Engineer: The target is a bacterial endonuclease: MFYVYVLQSLKNGRLYTGSTNNLERRLSEHNAGQSKYTKHTAPFELVYKEVYNTRVDAFKREMFLKTGKGRDEIKKLLQAAVIQW

The starting binder is a nanobody, numbered sequentially: QVQLVESGGGLVQPGGSLRLSCAASGSIPGILTMGWYRQAPGEQRESVASMLSDGDTNYADSVKGRFTISRDNAKNTVALQMNSLKPEDTAVYYCHARVFLRGRFYHYWGQGTQVTVSS

Structure prediction before any mutation:
């Protein structure tokens, strides 16, 4: 299983998007400051995820979500996610 | 305006169990995640467990396999079952709700409940 995820920094409130085959390990790495790009904005909390059967599909989704249109899509995904509560 | 209220904290011996509960004092629209944080004296507040809107859960490495977050029967509430407690789990535990509403994030925190694990 492969995951596309969105984290929110507890330090500055900004969102970070990535993909991984092990979501728990990746979140732990970000929160331990083991990522060059996120070490100064840890800790993070997971706010959204998607599951894919292949690494290629997860990577394509990640790349899209990192675009300007992708950022707009993230807002729509979060709005839809809250309805499930 | 809406408040989260924790309950279930207390003093317990190592190896014991506690169950924390969190209830909202009113309706909270737009909840994206709910979860638990903890803070020991002199330490940073850390995430302990969280639940996403689809019911998936995440745990800190230090509590994995010992703590279980669950959604209570009442909407917009969560519970934290804490088993095999260790002195290192001693902290104030805070209920947290992350809200996404009209394109903006909001955060709601409880007042905290003390958990003390001591022989």
């Amino acid at each position: 299983m492969f995951y596309v995820y969105v984290l929110q920094s507890l330090k500055n409130g900004r969102l970070y998007t990535g993909s991984t085959n092990n979501l728990e390990r990746r979140l732990s790495e970000h929160n331990a400051g083991q990522s060059k790009y996120t070490k100064h904005t840890a800790p993070f909390e997971l706010v959204y995820k998607e599951v894919y059967n292949t690494r290629v599909d997860a990577f394509k989704r990640e790349m899209f979500l990192k675009t300007g249109k992708g950022r707009d899509e993230i807002k729509k995904l979060l709005q839809a996610a809250v309805i499930q509560w | 305006q809406v408040q989260l209220v924790e309950s279930g904290g207390g003093l317990v011996q190592p190896g014991g169990s506690l169950r924390l509960s969190c209830a909202a004092s009113g309706s909270i629209p737009g909840i994206l995640t709910m979860g638990w944080y903890r803070q020991a004296p002199g330490e940073q507040r850390e995430s302990v467990a969280s639940m996403l809107s689809d019911g998936d859960t995440n745990y800190a490495d230090s509590v994995k396999g010992r703590f279980t977050i669950s959604r209570d029967n009442a909407k917009n509430t969560v519970a934290l079952q804490m088993n095999s407690l260790k002195p290192e789990d001693t902290a104030v535990y805070y209920c947290h709700a992350r809200v996404f509403l009209r394109g903006r994030f909001y955060h709601y925190w409880g007042q905290g409940t003390q958990v003390t694990v001591s022989s």

Analyst: Every structure and binding effect here is computed rather than measured.

Engineer: Is predicted binding tighter or looser after L32F?

Analyst: Far looser. In the binder's CDR1, Leu32 packs against target Val47, Leu78 and Val82. Phenylalanine yields no reliable pose, suggesting that its ring fits this hydrophobic patch poorly.

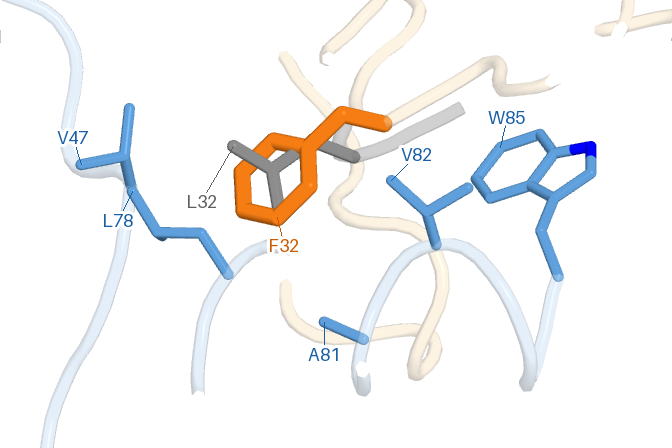
L32F near target Val47, Leu78 and Val82, with the old side chain gray, the new one orange and target residues blue. These views use one predicted model apiece and draw its polar contacts as dashes; the text follows the consensus of the predictions, so the two can differ.

Engineer: Does T33D improve predicted recognition?

Analyst: No, it worsens greatly. Binder Thr33 only grazes target Glu45, Leu46, Val47 and Trp85, and aspartate leaves no dependable pose. A negative charge may be unwelcome between an acid and nonpolar residues.

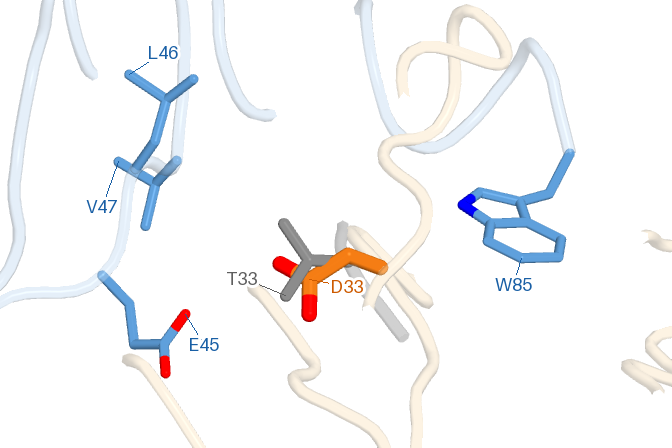
T33D near target Glu45, Leu46, Val47 and Trp85.

Engineer: Does the prediction for G30R favour or disfavour binding?

Analyst: It strongly disfavours it. Binder Gly30 just brushes target Val82. Arginine reaches target Leu10 and forms a salt bridge with Glu45, but the pose shifts and binder Met51 loses target Trp85. A new salt bridge does not guarantee a better design.

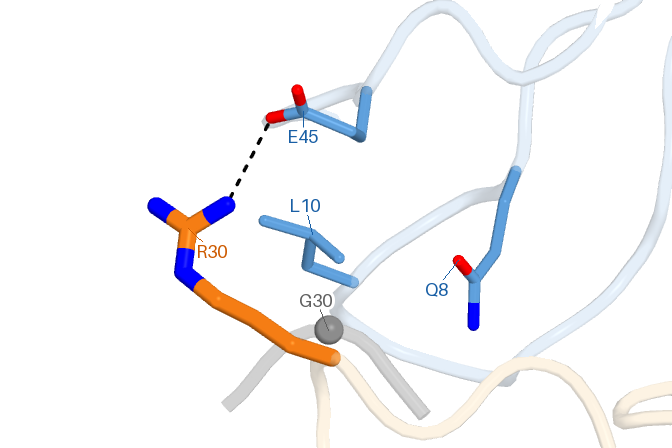
G30R near target Gln8, Leu10 and Glu45, with the old binder laid onto the new pose.

Engineer: Does F100L gain or lose predicted affinity against the template, our best design so far?

Analyst: It loses affinity. In the binder's CDR3, Phe100 lies against target helix residues Lys75, Leu78 and Gln79; leucine keeps only the last two. Despite gains elsewhere, binder Asp54 also loses its salt bridge to target Lys49. A broad ring may suit this helix better.

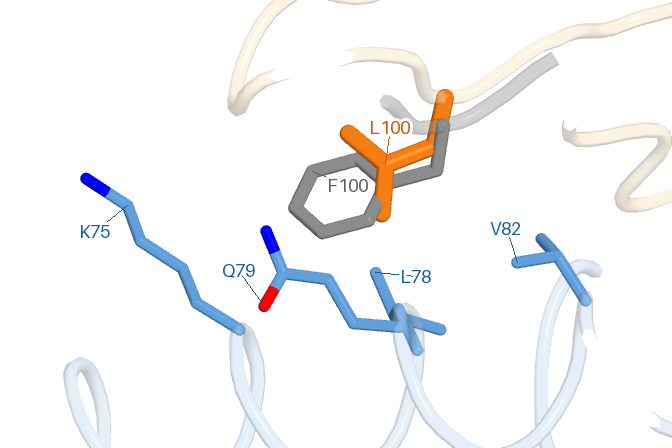
F100L near target Lys75, Leu78 and Gln79.

Engineer: Would predicted binding suffer with S53E?

Analyst: Yes, severely. Ser53, in the binder's CDR2, hydrogen-bonds to the target's Ala81 backbone and packs against Trp85. Glutamate gives no trustworthy pose, perhaps because it is longer and cannot donate that bond.

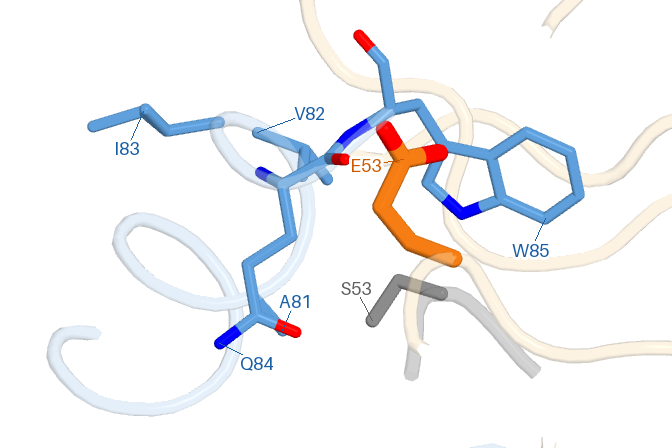
S53E near target Ala81, Ile83 and Trp85, with the variant laid onto the earlier pose.

Engineer: Tighter or looser after G30M?

Analyst: Much looser, by prediction. Binder Gly30's faint contact with target Val82 gives way to no convincing pose. With arginine also faring badly, the loop may need glycine's small size or backbone freedom.

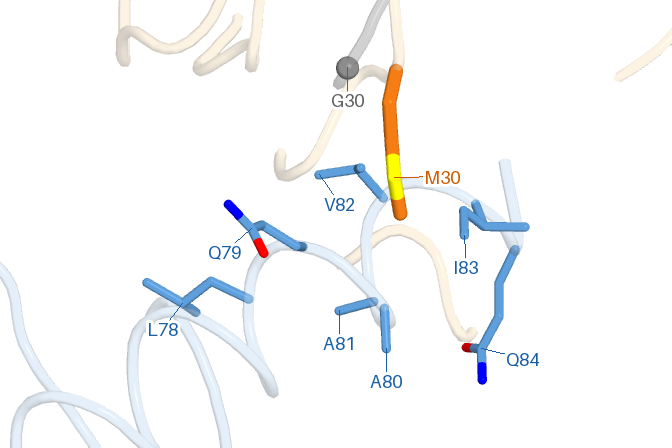
G30M near target Ala81, Val82 and Ile83, with the variant laid onto the earlier pose.

Engineer: Does L52I improve recognition?

Analyst: Yes, predicted recognition improves, and this becomes the template. Binder Leu52 packs against target Leu46; isoleucine adds Val47, so its branching may suit this strand. Binder Thr33 also settles against target Val47. Binder Ile31 and Leu32 lose backbone hydrogen bonds to target Trp85, while Ile31 gains one with target Ile83.

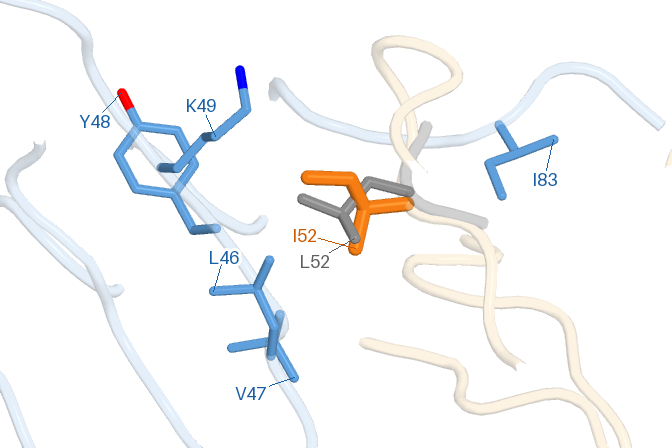
L52I near target Leu46, Val47 and Tyr48.

Engineer: Does T33S favour or disfavour binding?

Analyst: It is predicted to disfavour it. Binder Thr33 now packs against target Val47, whereas serine, a methyl group smaller, merely skims target Glu45. That lost packing may matter in this template.

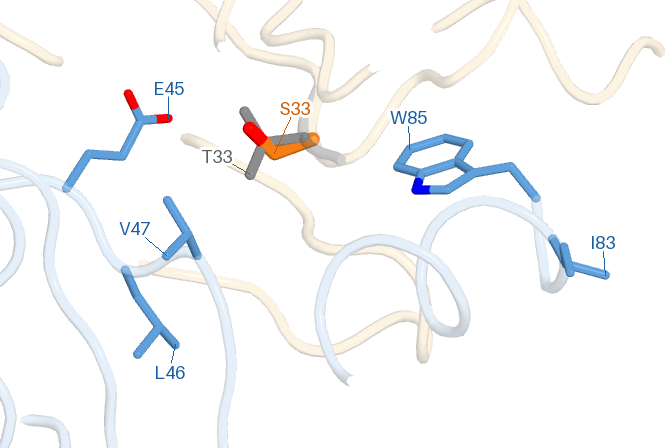
T33S near target Glu45, Leu46 and Val47.

Engineer: Does F100W gain or lose affinity?

Analyst: Neither; predicted affinity is conserved, and the template stays. Tryptophan keeps binder Phe100's packing on target Lys75, Leu78 and Gln79 and adds a hydrogen bond to the Lys75 backbone. Binder Ile31 loses its bond to target Ile83, so gains and losses may cancel.

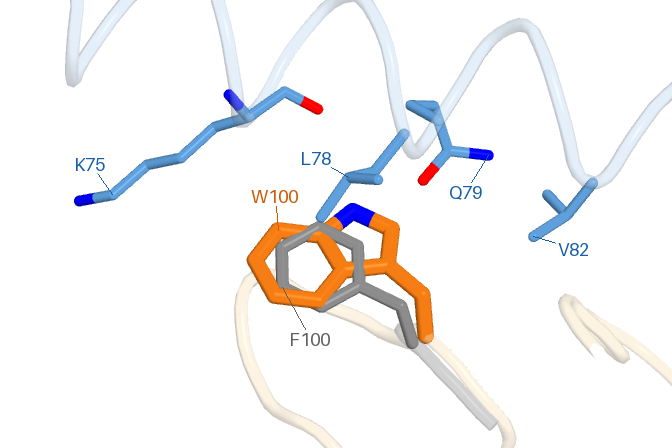
F100W near target Lys75, Leu78 and Gln79.

Engineer: Would binding suffer with L32I?

Analyst: Yes, a large loss is predicted. In this template, binder Leu32 packs against target Val47, Leu78 and Ala81, while isoleucine produces no credible pose. The two are the same size, so shape seems to matter, consistent with the phenylalanine result.

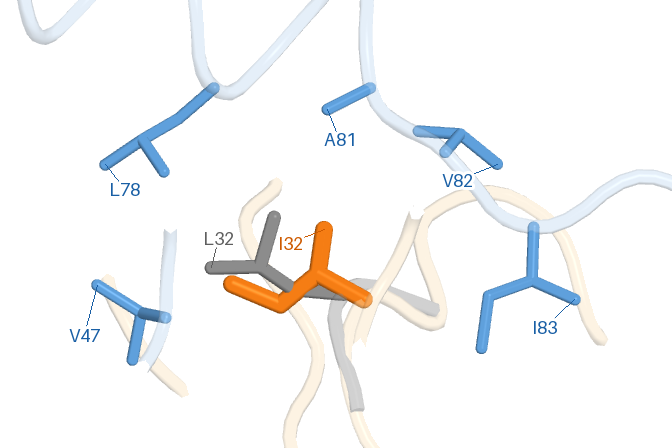
L32I near target Val47, Leu78 and Ala81.

Engineer: Tighter or looser after S53M?

Analyst: Looser, as modelled. Methionine keeps binder Ser53's packing on target Ile83 and adds Trp85, but gives up the hydrogen bond to target Ala81. Together with glutamate, this suggests that a small hydrogen-bond donor is worth more than bulk here.

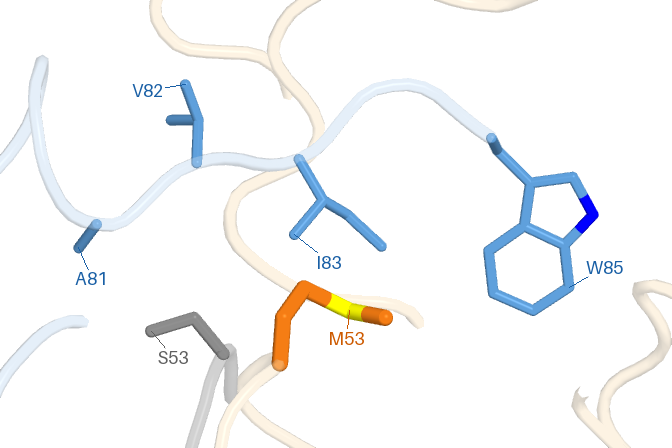
S53M near target Ala81, Ile83 and Trp85.

Engineer: Does I31V improve recognition?

Analyst: Yes, predicted recognition improves, and the mutation joins the template. Valine keeps binder Ile31's backbone bond and packing with target Ile83 but no longer touches Trp85. That tryptophan gains contacts with binder Cys22 and Ala97, so the smaller side chain may let it settle deeper.

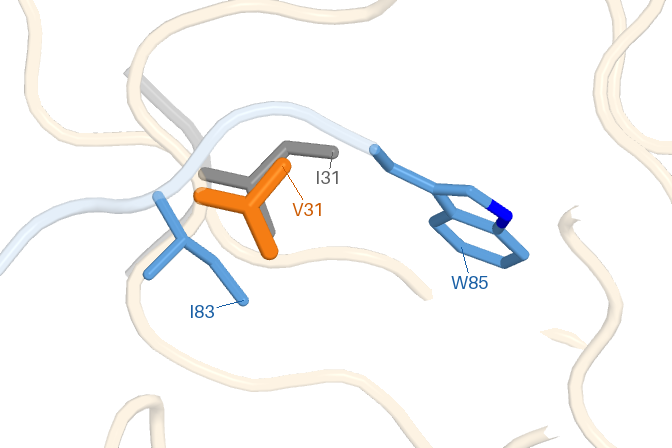
I31V near target Ile83 and Trp85.

Engineer: Does D56T favour or disfavour binding?

Analyst: It favours predicted binding and is carried forward. Threonine replaces binder Asp56's salt bridge to target Lys49 with a hydrogen bond, keeping the packing. Binder Ile52 trades target Lys49 for Tyr48, and binder Cys95 reaches target Trp85. Since binder Asp54 also pairs with that lysine, a second acid may be unnecessary.

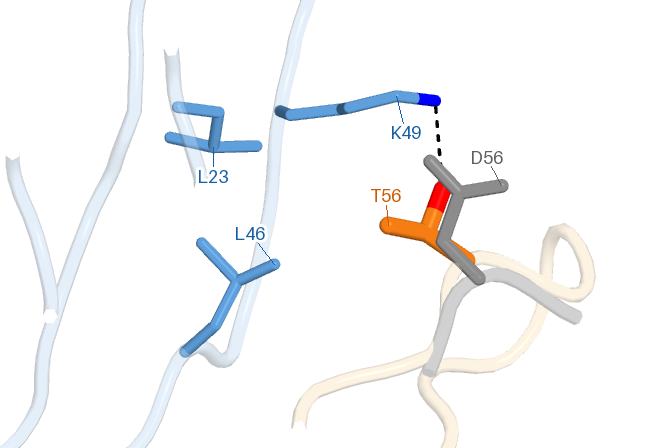
D56T near target Leu23, Leu46 and Lys49.

Engineer: Against this template, does T33S gain or lose affinity?

Analyst: Neither; predicted affinity holds, and we keep threonine. Serine again gives up the packing on target Val47, only grazing Leu46. This time binder Ser50 gains a hydrogen bond to target Glu45, and binder Ile28 and Asn76 gain contacts with target Trp85, which may compensate. The same mutation can fare differently in different templates.

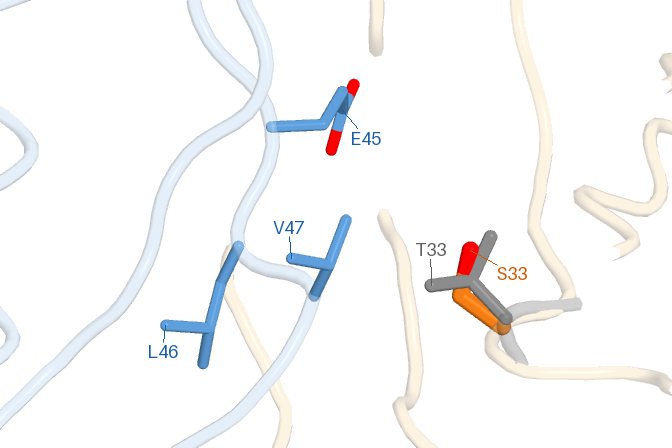
T33S near target Glu45, Leu46 and Val47.

Engineer: Would binding suffer with F100Y?

Analyst: No, it is expected to hold steady, and the template is unchanged. Tyrosine keeps binder Phe100's contacts with target Leu78 and Gln79 but loses Lys75. Leucine loses that contact too and fares worse, so the aromatic ring probably matters more than touching the lysine.

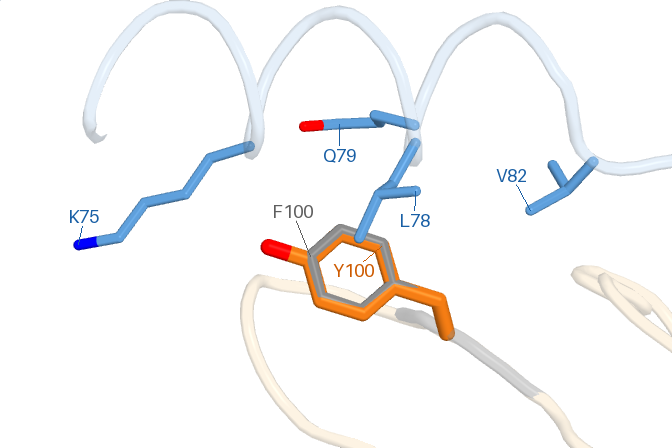
F100Y near target Lys75, Leu78 and Gln79.

Engineer: Tighter or looser after R102S?

Analyst: Neither, really, in the prediction, so arginine stays. At position 102 of the binder's CDR3, both side chains hardly reach target Gln79, leaving little to gain or lose.

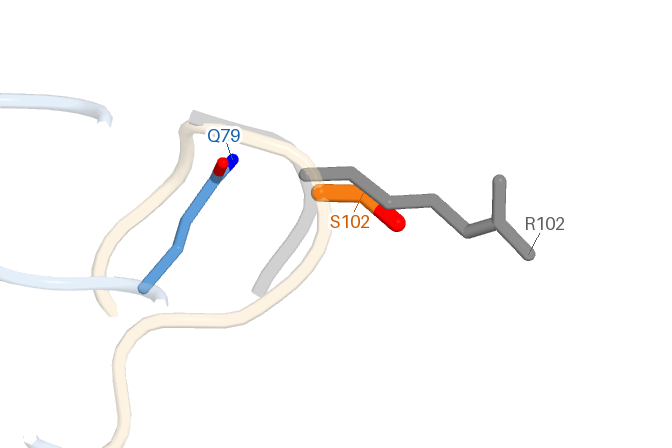
R102S near target Gln79.

Engineer: Which design comes out best?

Analyst: The one carrying I31V/L52I/D56T, predicted to bind far better than the start, with a confidently modelled interface: QVQLVESGGGLVQPGGSLRLSCAASGSIPGVLTMGWYRQAPGEQRESVASMISDGTTNYADSVKGRFTISRDNAKNTVALQMNSLKPEDTAVYYCHARVFLRGRFYHYWGQGTQVTVSS

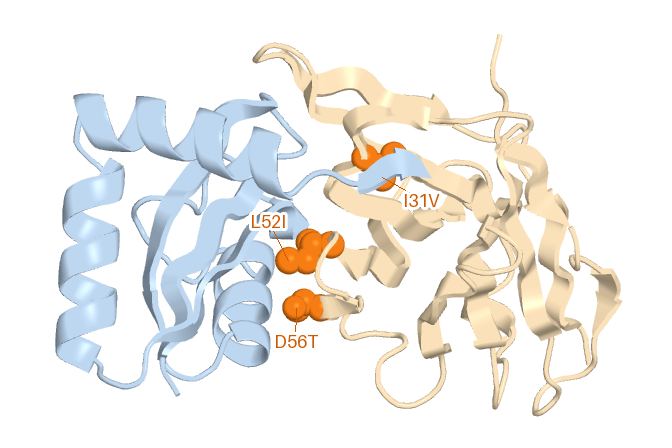
The final complex, with the target pale blue, the binder pale orange and side chains that differ from the start as orange spheres.

Engineer: What does this target want from a binder?

Analyst: The predictions favour closely fitted nonpolar side chains. On the binder, that means Leu32 against target Val47, Leu78 and Val82, Ile52 along the target's Leu46 to Tyr48 strand, and an aromatic residue at 100 against the target's Leu78 helix. A compact CDR1 with Gly30 and Val31 bonds to the target's Ile83 backbone, while target Trp85 nestles among binder residues including Cys22, Met34 and Cys95.

Among polar contacts, they favour binder Ser53 at target Ala81, and neutral Thr56 beside Asp54 at target Lys49. The best design also keeps binder Tyr37 and Arg98 at target Glu45, and binder Lys64 at target Glu24, though no round tests these.

On the binder, the predictions argue against long side chains at 30 or 53, phenylalanine or isoleucine at 32, leucine at 100 and aspartate at 33, where threonine is the safer choice.